# Reading a minibinder interface on a DUF1508 domain protein

The target is a DUF1508 domain-containing protein from Flavobacteriaceae, and the sequence shown may be one domain of it. The binder is a 73-residue minibinder.

Target sequence: MALFVISKQESGNYRFTFTLRKGNPVLTGISCREKPDCEAIIAAMKEHIGLFTVTRKHTPSGRYFFRLSRGGLVLATSRKFTTLLRLSKAIENVTEQIAEAEILDFSGNEDVFAGSSR

Starting binder sequence: QLDLSRGRMTVRLFRRLLRRFNINMSDEIAEALFYFFRWFFFGEIDEDEDGAGNINAAEFEELFKRFLRRQRQ

A model of the two together, with the target as the first chain:
Amino acid sequence: MALFVISKQESGNYRFTFTLRKGNPVLTGISCREKPDCEAIIAAMKEHIGLFTVTRKHTPSGRYFFRLSRGGLVLATSRKFTTLLRLSKAIENVTEQIAEAEILDFSGNEDVFAGSSR
Amino acid sequence: QLDLSRGRMTVRLFRRLLRRFNINMSDEIAEALFYFFRWFFFGEIDEDEDGAGNINAAEFEELFKRFLRRQRQ
């Protein structure tokens, strides 16, 4: 099951991660000064992932990653992959699963773990 | 019952840890949260490694308890 997590950085800015069922987070969103901007990017990805531009990149060290952009702005960057096949599978899995992802917000004071004692 | 002193942290042990703290989540969400907290506490690890690598279960539990305390503040 796919999961967005919103967290607060040391700077006080907000960012999200997107995790598939296992492994390191597949996407890390851009740092946002305001939480609603972070939330809007998540909503846009969930509703309109097909409108995002996927740009594939190759590092000098021989790894691959991709960026998701819209309106000329890079909004998320993927983890690194060792092969183009793994990169392509990751893009497919993100596209397939992102609409149904749950969202957990650890950046506020709300009780994310309802029923936790004390 | 968890023996965390020498074991490696796994998804199964994480689900048991959640139950110890009376946190009720589906197995699917719990698995996703395990990987988020692994990344959140320890950073990116080898992409092919599946929860059994260098992650000490007792250390993970300590960090998770600390996280829960911050959530209540």

Nothing here was measured in a lab: the structures are modelled, and each effect is called from a structure prediction model's score for the interface.

## Helix 2 and its neighbors

The first parent is the starting design. The mutant I29A/F37R/F64T changes two residues in the binder's helix 2 and one in helix 3. In the parent, I29 rests against target M1, F37 sits between target F106 and F113, and F64 also meets F113. The predicted effect is strongly negative, and the parent stays. The model no longer settles on a reliable docked arrangement, so there are no new contacts to read. A likely contributor is the charge that R37 brings to a greasy, aromatic patch, but the three changes are not separated.

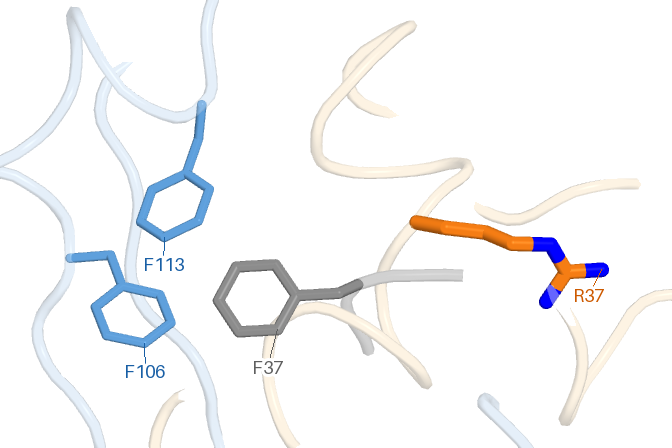
Close-up of F37R, with the old side chain in gray, the new one in orange and target residues F106 and F113 in blue. In every panel, a dashed line is a polar contact in that particular model; the text goes by what most predictions agree on, which may be fewer bonds.

The next mutant, F21I/L33I/E47W, touches helix 1, helix 2 and the loop before helix 3. F21 has no steady target contact. L33 nestles against target L3, L104 and F106. E47 forms a salt bridge with target R79, and its side chain hydrogen-bonds to the backbone of T82. Predicted binding is greatly reduced, again without a dependable pose, and the parent is kept. Losing the negative charge opposite R79 probably hurts, though the other two changes may share the blame.

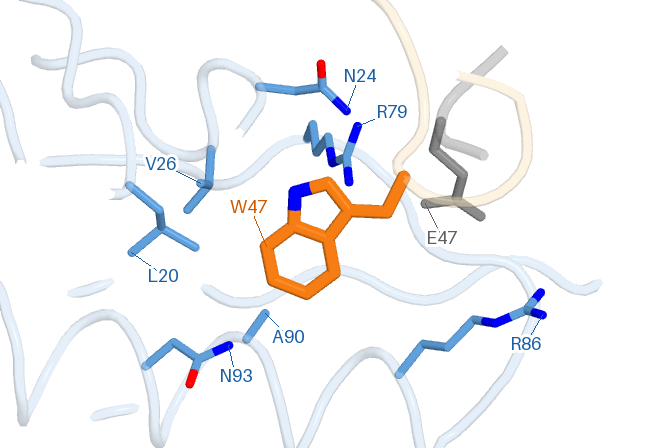
Close-up of E47W, with target residues including R79, R86 and N24.

## The loops and the end of helix 3

N24R/I45F/R70F changes two loop residues and one near the end of helix 3. In the parent, neither N24 nor R70 has a steady target contact, while I45 uses its backbone to hydrogen-bond with target N24. Predicted affinity increases, and this mutant becomes the new parent.

R24 still touches nothing steadily, and F45 keeps the backbone hydrogen bond. F70, however, now lies against target K8, Q9 and E10. Elsewhere, E47 gains a salt bridge with R86, while F36 trades F106 for T17 and F37 lets go of F113. One plausible reason is that an aromatic ring suits the spot beside K8 better than a second positive charge, but the gain belongs to the three changes together.

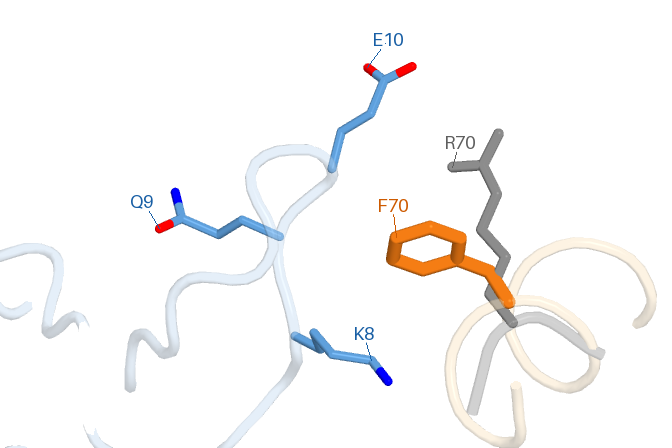
Close-up of R70F, with the old binder laid onto the new pose and target residues K8, Q9 and E10 shown.

## The center of helix 2 and the acidic loop

F36Y is a single change in the middle of helix 2, where F36 sits against target V5 and T17. Computed binding goes down sharply, so the parent is unchanged. Y36 still meets V5 and now reaches F106, but T17 is lost. The nearby loop shifts too: E44 and F45 lose N24, E47 loses its contact with R86, and D48 picks up T82. Tyrosine keeps the ring and adds a polar hydroxyl, which may be poorly tolerated in these largely nonpolar surroundings.

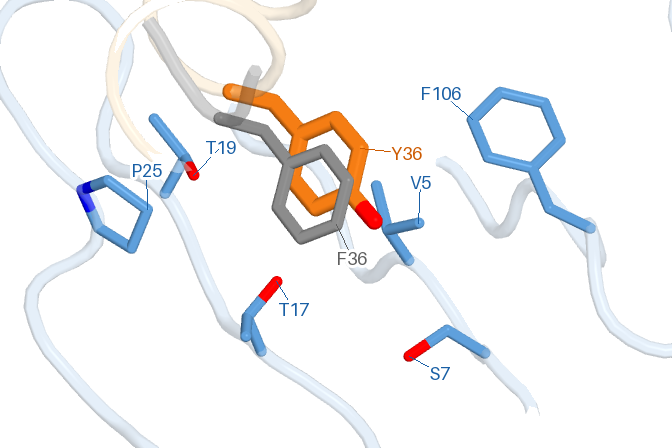
Close-up of F36Y, with target residues including V5, T17 and F106.

E44P is also a single change, just after helix 2. E44 touches target N24 and forms a salt bridge with R79. The predicted effect is negative, and the parent carries on. P44 has no steady target contact. F45 loses its backbone hydrogen bond to N24, E47 its salt bridge with R86, and Y35 its contact with K22, while D48 gains a hydrogen bond to T82. Proline cannot replace glutamate's negative charge near R79, which may explain part of the loss.

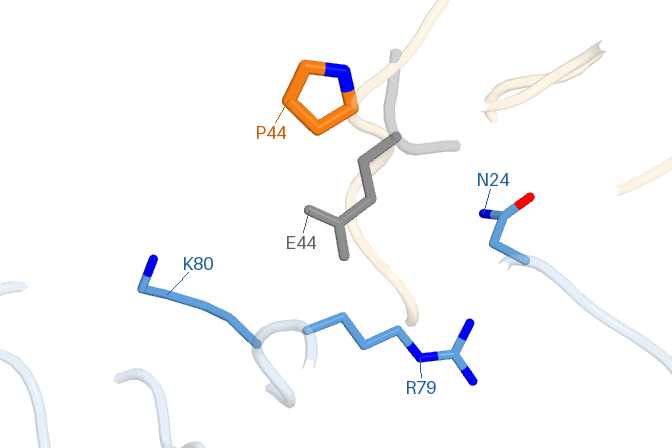
Close-up of E44P, with target residues N24, R79 and K80.

E28M/E47R/F70W spans helix 2, the loop and helix 3. E28 rests against target M1. E47 bridges both R79 and R86, with a further hydrogen bond to T82. F70 covers K8, Q9 and E10. Predicted binding is much reduced, and the mutant is dropped.

M28 still meets M1. W70 stays near Q9 and E10, and its side chain hydrogen-bonds to the backbone of K8. R47 keeps only a backbone hydrogen bond to R79, and the contacts of E44 and F45 with N24 disappear. The clearest suspect is R47, which sets a positive charge against two target arginines, but no single change can be blamed with certainty.

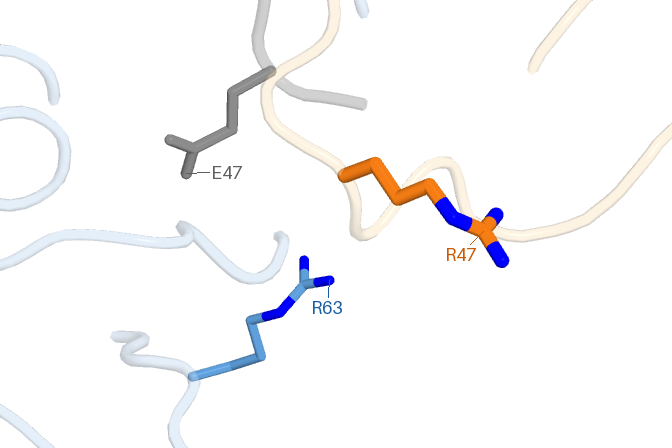
Close-up of E47R, with the old binder laid onto the new pose and target residue R63 shown.

## The loop before helix 2, and the helix cores

M25V/F42Y/K65R alters a loop residue, one in helix 2 and one in helix 3. M25 only grazes target L104, while F42 and K65 have no steady target contact. The predicted effect is positive, and this mutant becomes the parent. V25 now sits firmly against L104, a match between two nonpolar side chains that may account for some of the gain. Y42 and R65 still make no steady contact, so their share remains unknown.

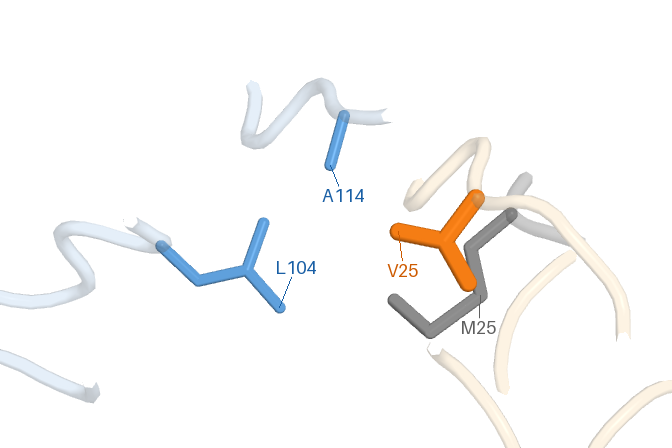
Close-up of M25V, with target residues L104 and A114.

F36D/E44T/F70N revisits three positions. F36 covers target V5 and T17, E44 touches N24, and F70 lies over K8, Q9 and E10. Predicted affinity decreases steeply, with no trustworthy pose left to inspect, and the parent stays. D36 would put a negative charge where a greasy ring sat, a likely problem, although E44T and F70N cannot be cleared.

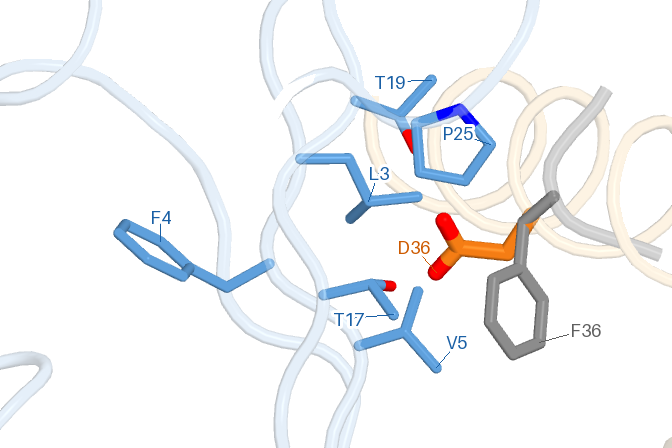
Close-up of F36D, with the variant laid onto the earlier design's pose and target residues including V5 and T17 shown.

In F37L/F45P/L68F, the parent's F37 and L68 both meet target F106, and the backbone of F45 hydrogen-bonds to N24. Computed binding drops by a large margin, leaving the parent in place. L37 loses steady contact with the target, P45 touches N24 without the hydrogen bond, and F68 still reaches F106. W39 gains T28, but V25 loses L104, I29 loses E102 and E31 loses K22. Leucine's smaller, non-aromatic side chain may not fill F37's place, though the trio hides each change's own effect.

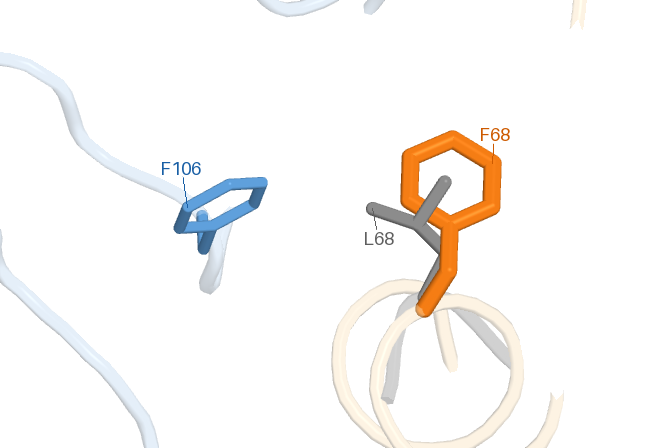
Close-up of L68F, with target residue F106.

## The edges of helix 2 and the tail of helix 3

N22G is a single change in the loop after helix 1, where N22 has no steady target contact. Predicted binding is essentially unchanged, and the parent is retained. G22 merely brushes target F113. With so little contact before or after, a neutral result is unsurprising.

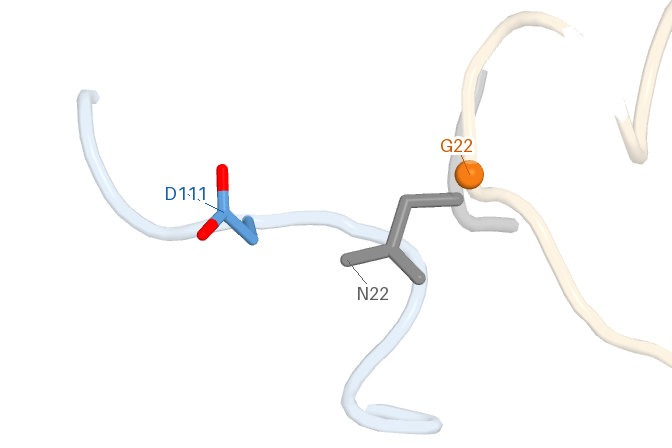
Close-up of N22G, with target residue D111.

A32P is a single change near the start of helix 2, where A32 sits against target L3. Predicted binding is improved, and P32 joins the parent. It keeps L3 and adds T19 and R21. Because nothing else was changed, the gain can be assigned to this position. Proline's larger nonpolar surface probably helps, and a place early in a helix is one where proline is often accommodated.

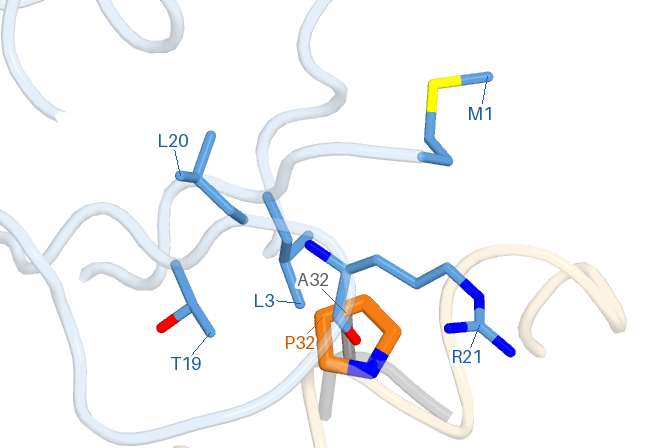
Close-up of A32P, with target residues including L3, T19 and R21.

R72M sits near the end of helix 3, where R72 just grazes target N109. Predicted affinity stays about the same, so the parent is not replaced. M72 lightly touches G108 and E110 instead, and I23 gains F113. The loose contact at this edge may be why the swap matters so little.

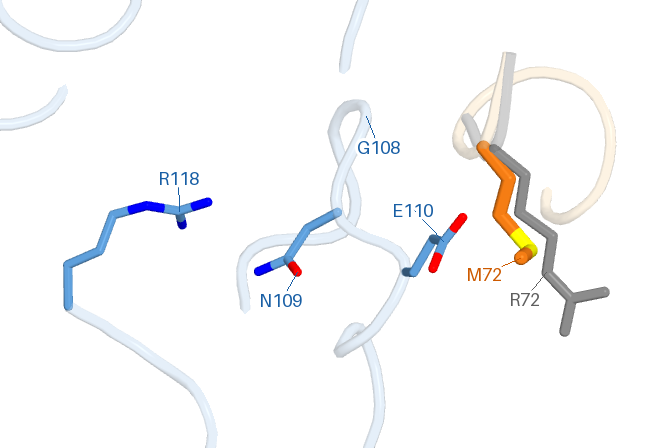
Close-up of R72M, with target residues G108, N109, E110 and R118.

## Around M1, and the two ends of the interface

S26D/E28Y/E44Q changes the loop before helix 2, the helix's first turn and the loop after it. S26 skims target E102, E28 rests on M1, and E44 touches N24. The predicted effect is negative, and the parent is kept. Y28 still meets M1, but Q44 loses N24. E31 loses its salt bridge with R21, and P32 its contact with the same residue. D26 now lies close to E102, so repulsion between like charges is a reasonable suspect, not an isolated cause.

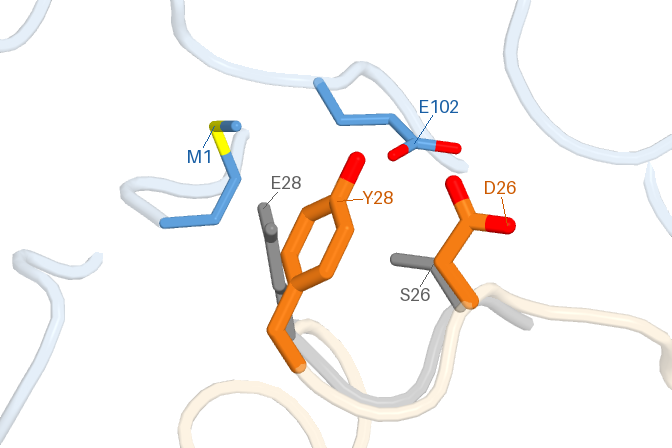
Close-up of E28Y and S26D, with target residues M1 and E102.

W39M is a single change in helix 2, where W39 covers target T17 and P25. Computed binding goes down, and W39 remains. M39 holds P25 but loses T17. E28 gains a backbone-to-backbone hydrogen bond with M1, and E44 moves from N24 to R79, while E31 and P32 lose R21. Methionine lacks tryptophan's broad aromatic surface, which probably leaves this area less well covered.

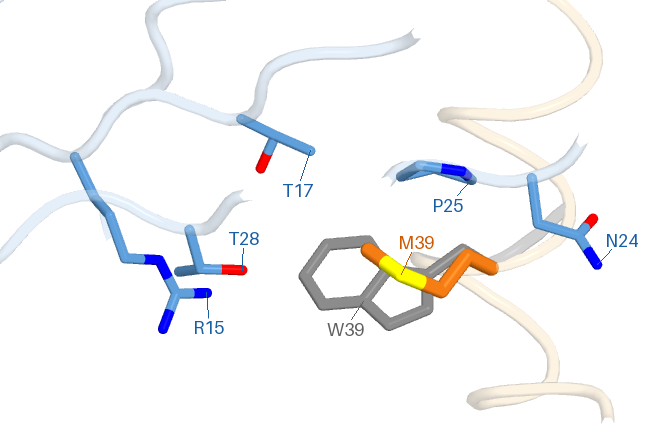
Close-up of W39M, with target residues including T17, P25 and T28.

E28V/W39H/E47F returns to three positions. E28 touches target M1, and W39 covers T17 and P25. E47 sits by F81 and T82, hydrogen-bonds to T82 through both its side chain and its backbone, and forms a salt bridge with R86. Predicted binding is heavily reduced, and the parent holds. V28 keeps M1 and H39 keeps P25, but F47 has no steady target contact. Phenylalanine cannot pair with R86 as glutamate does, a likely part of the loss, with the other changes still entangled.

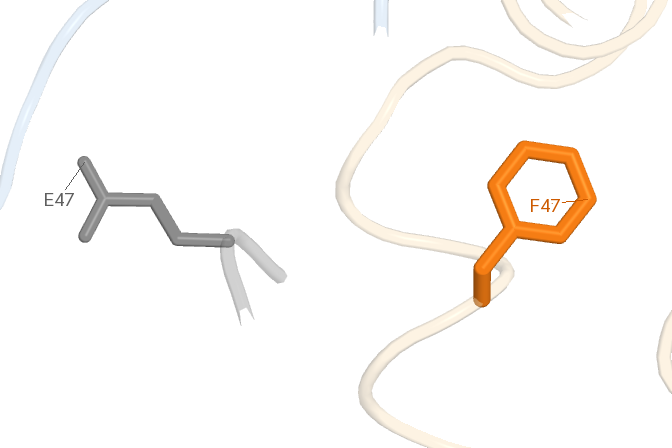
Close-up of E47F, with the old binder laid onto the new pose and no target residue close enough to be drawn.

R72E puts a negative charge where R72 grazes target N109. The predicted effect is close to nil, and the parent keeps R72. E72 sits more firmly against N109, yet this extra contact brings no visible gain. The contacts alone do not say why.

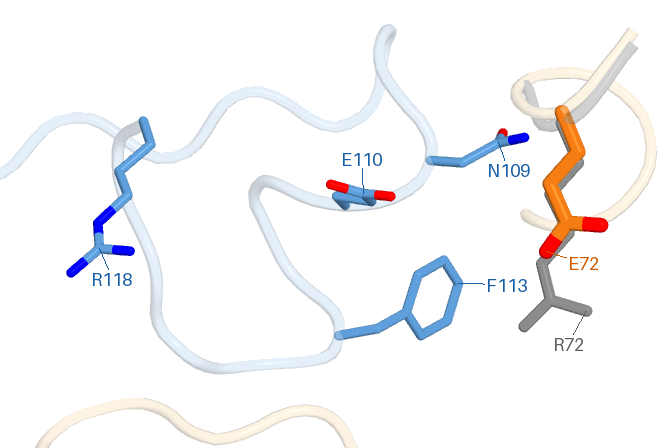
Close-up of R72E, with target residues N109, E110, F113 and R118.

## The best design

The overall best is the parent that gained A32P. It also carries N24R, I45F, R70F, M25V, F42Y and K65R, and its predicted binding is far better than that of the starting design.

Final binder sequence: QLDLSRGRMTVRLFRRLLRRFNIRVSDEIAEPLFYFFRWFFYGEFDEDEDGAGNINAAEFEELFRRFLRFQRQ

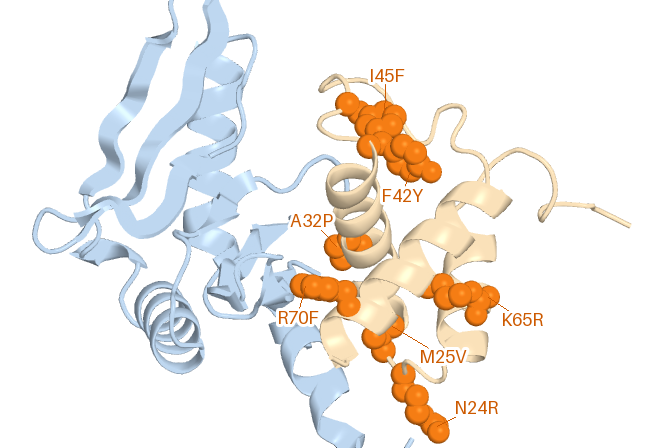
The whole final complex, with the target in pale blue, the binder in pale orange and the side chains that differ from the start as orange spheres.

## What this target wants from a binder

The predictions favor a helix 2 with a greasy face. F36 has the clearest evidence: even tyrosine costs a great deal there, so a nonpolar aromatic looks best against V5 and T17. W39 calls for a broad aromatic over T17 and P25. P32 helps by itself, resting on L3, T19 and R21. I29, L33 and F37 add nonpolar contacts, but were changed only in groups.

The loop after helix 2 should stay acidic. E44P alone is harmful, and every mutant that replaces E47 fares far worse, though always alongside other changes. Glutamate at 47 suits target R79 and R86, so arginine or a bulky nonpolar residue there is best avoided.

At the edges, F70 over K8, Q9 and E10 and V25 against L104 look favorable, with credit shared among the changes that arrived with them. An added acid near E102 looks risky. Positions 22 and 72 tolerate the changes tried, so they offer little leverage.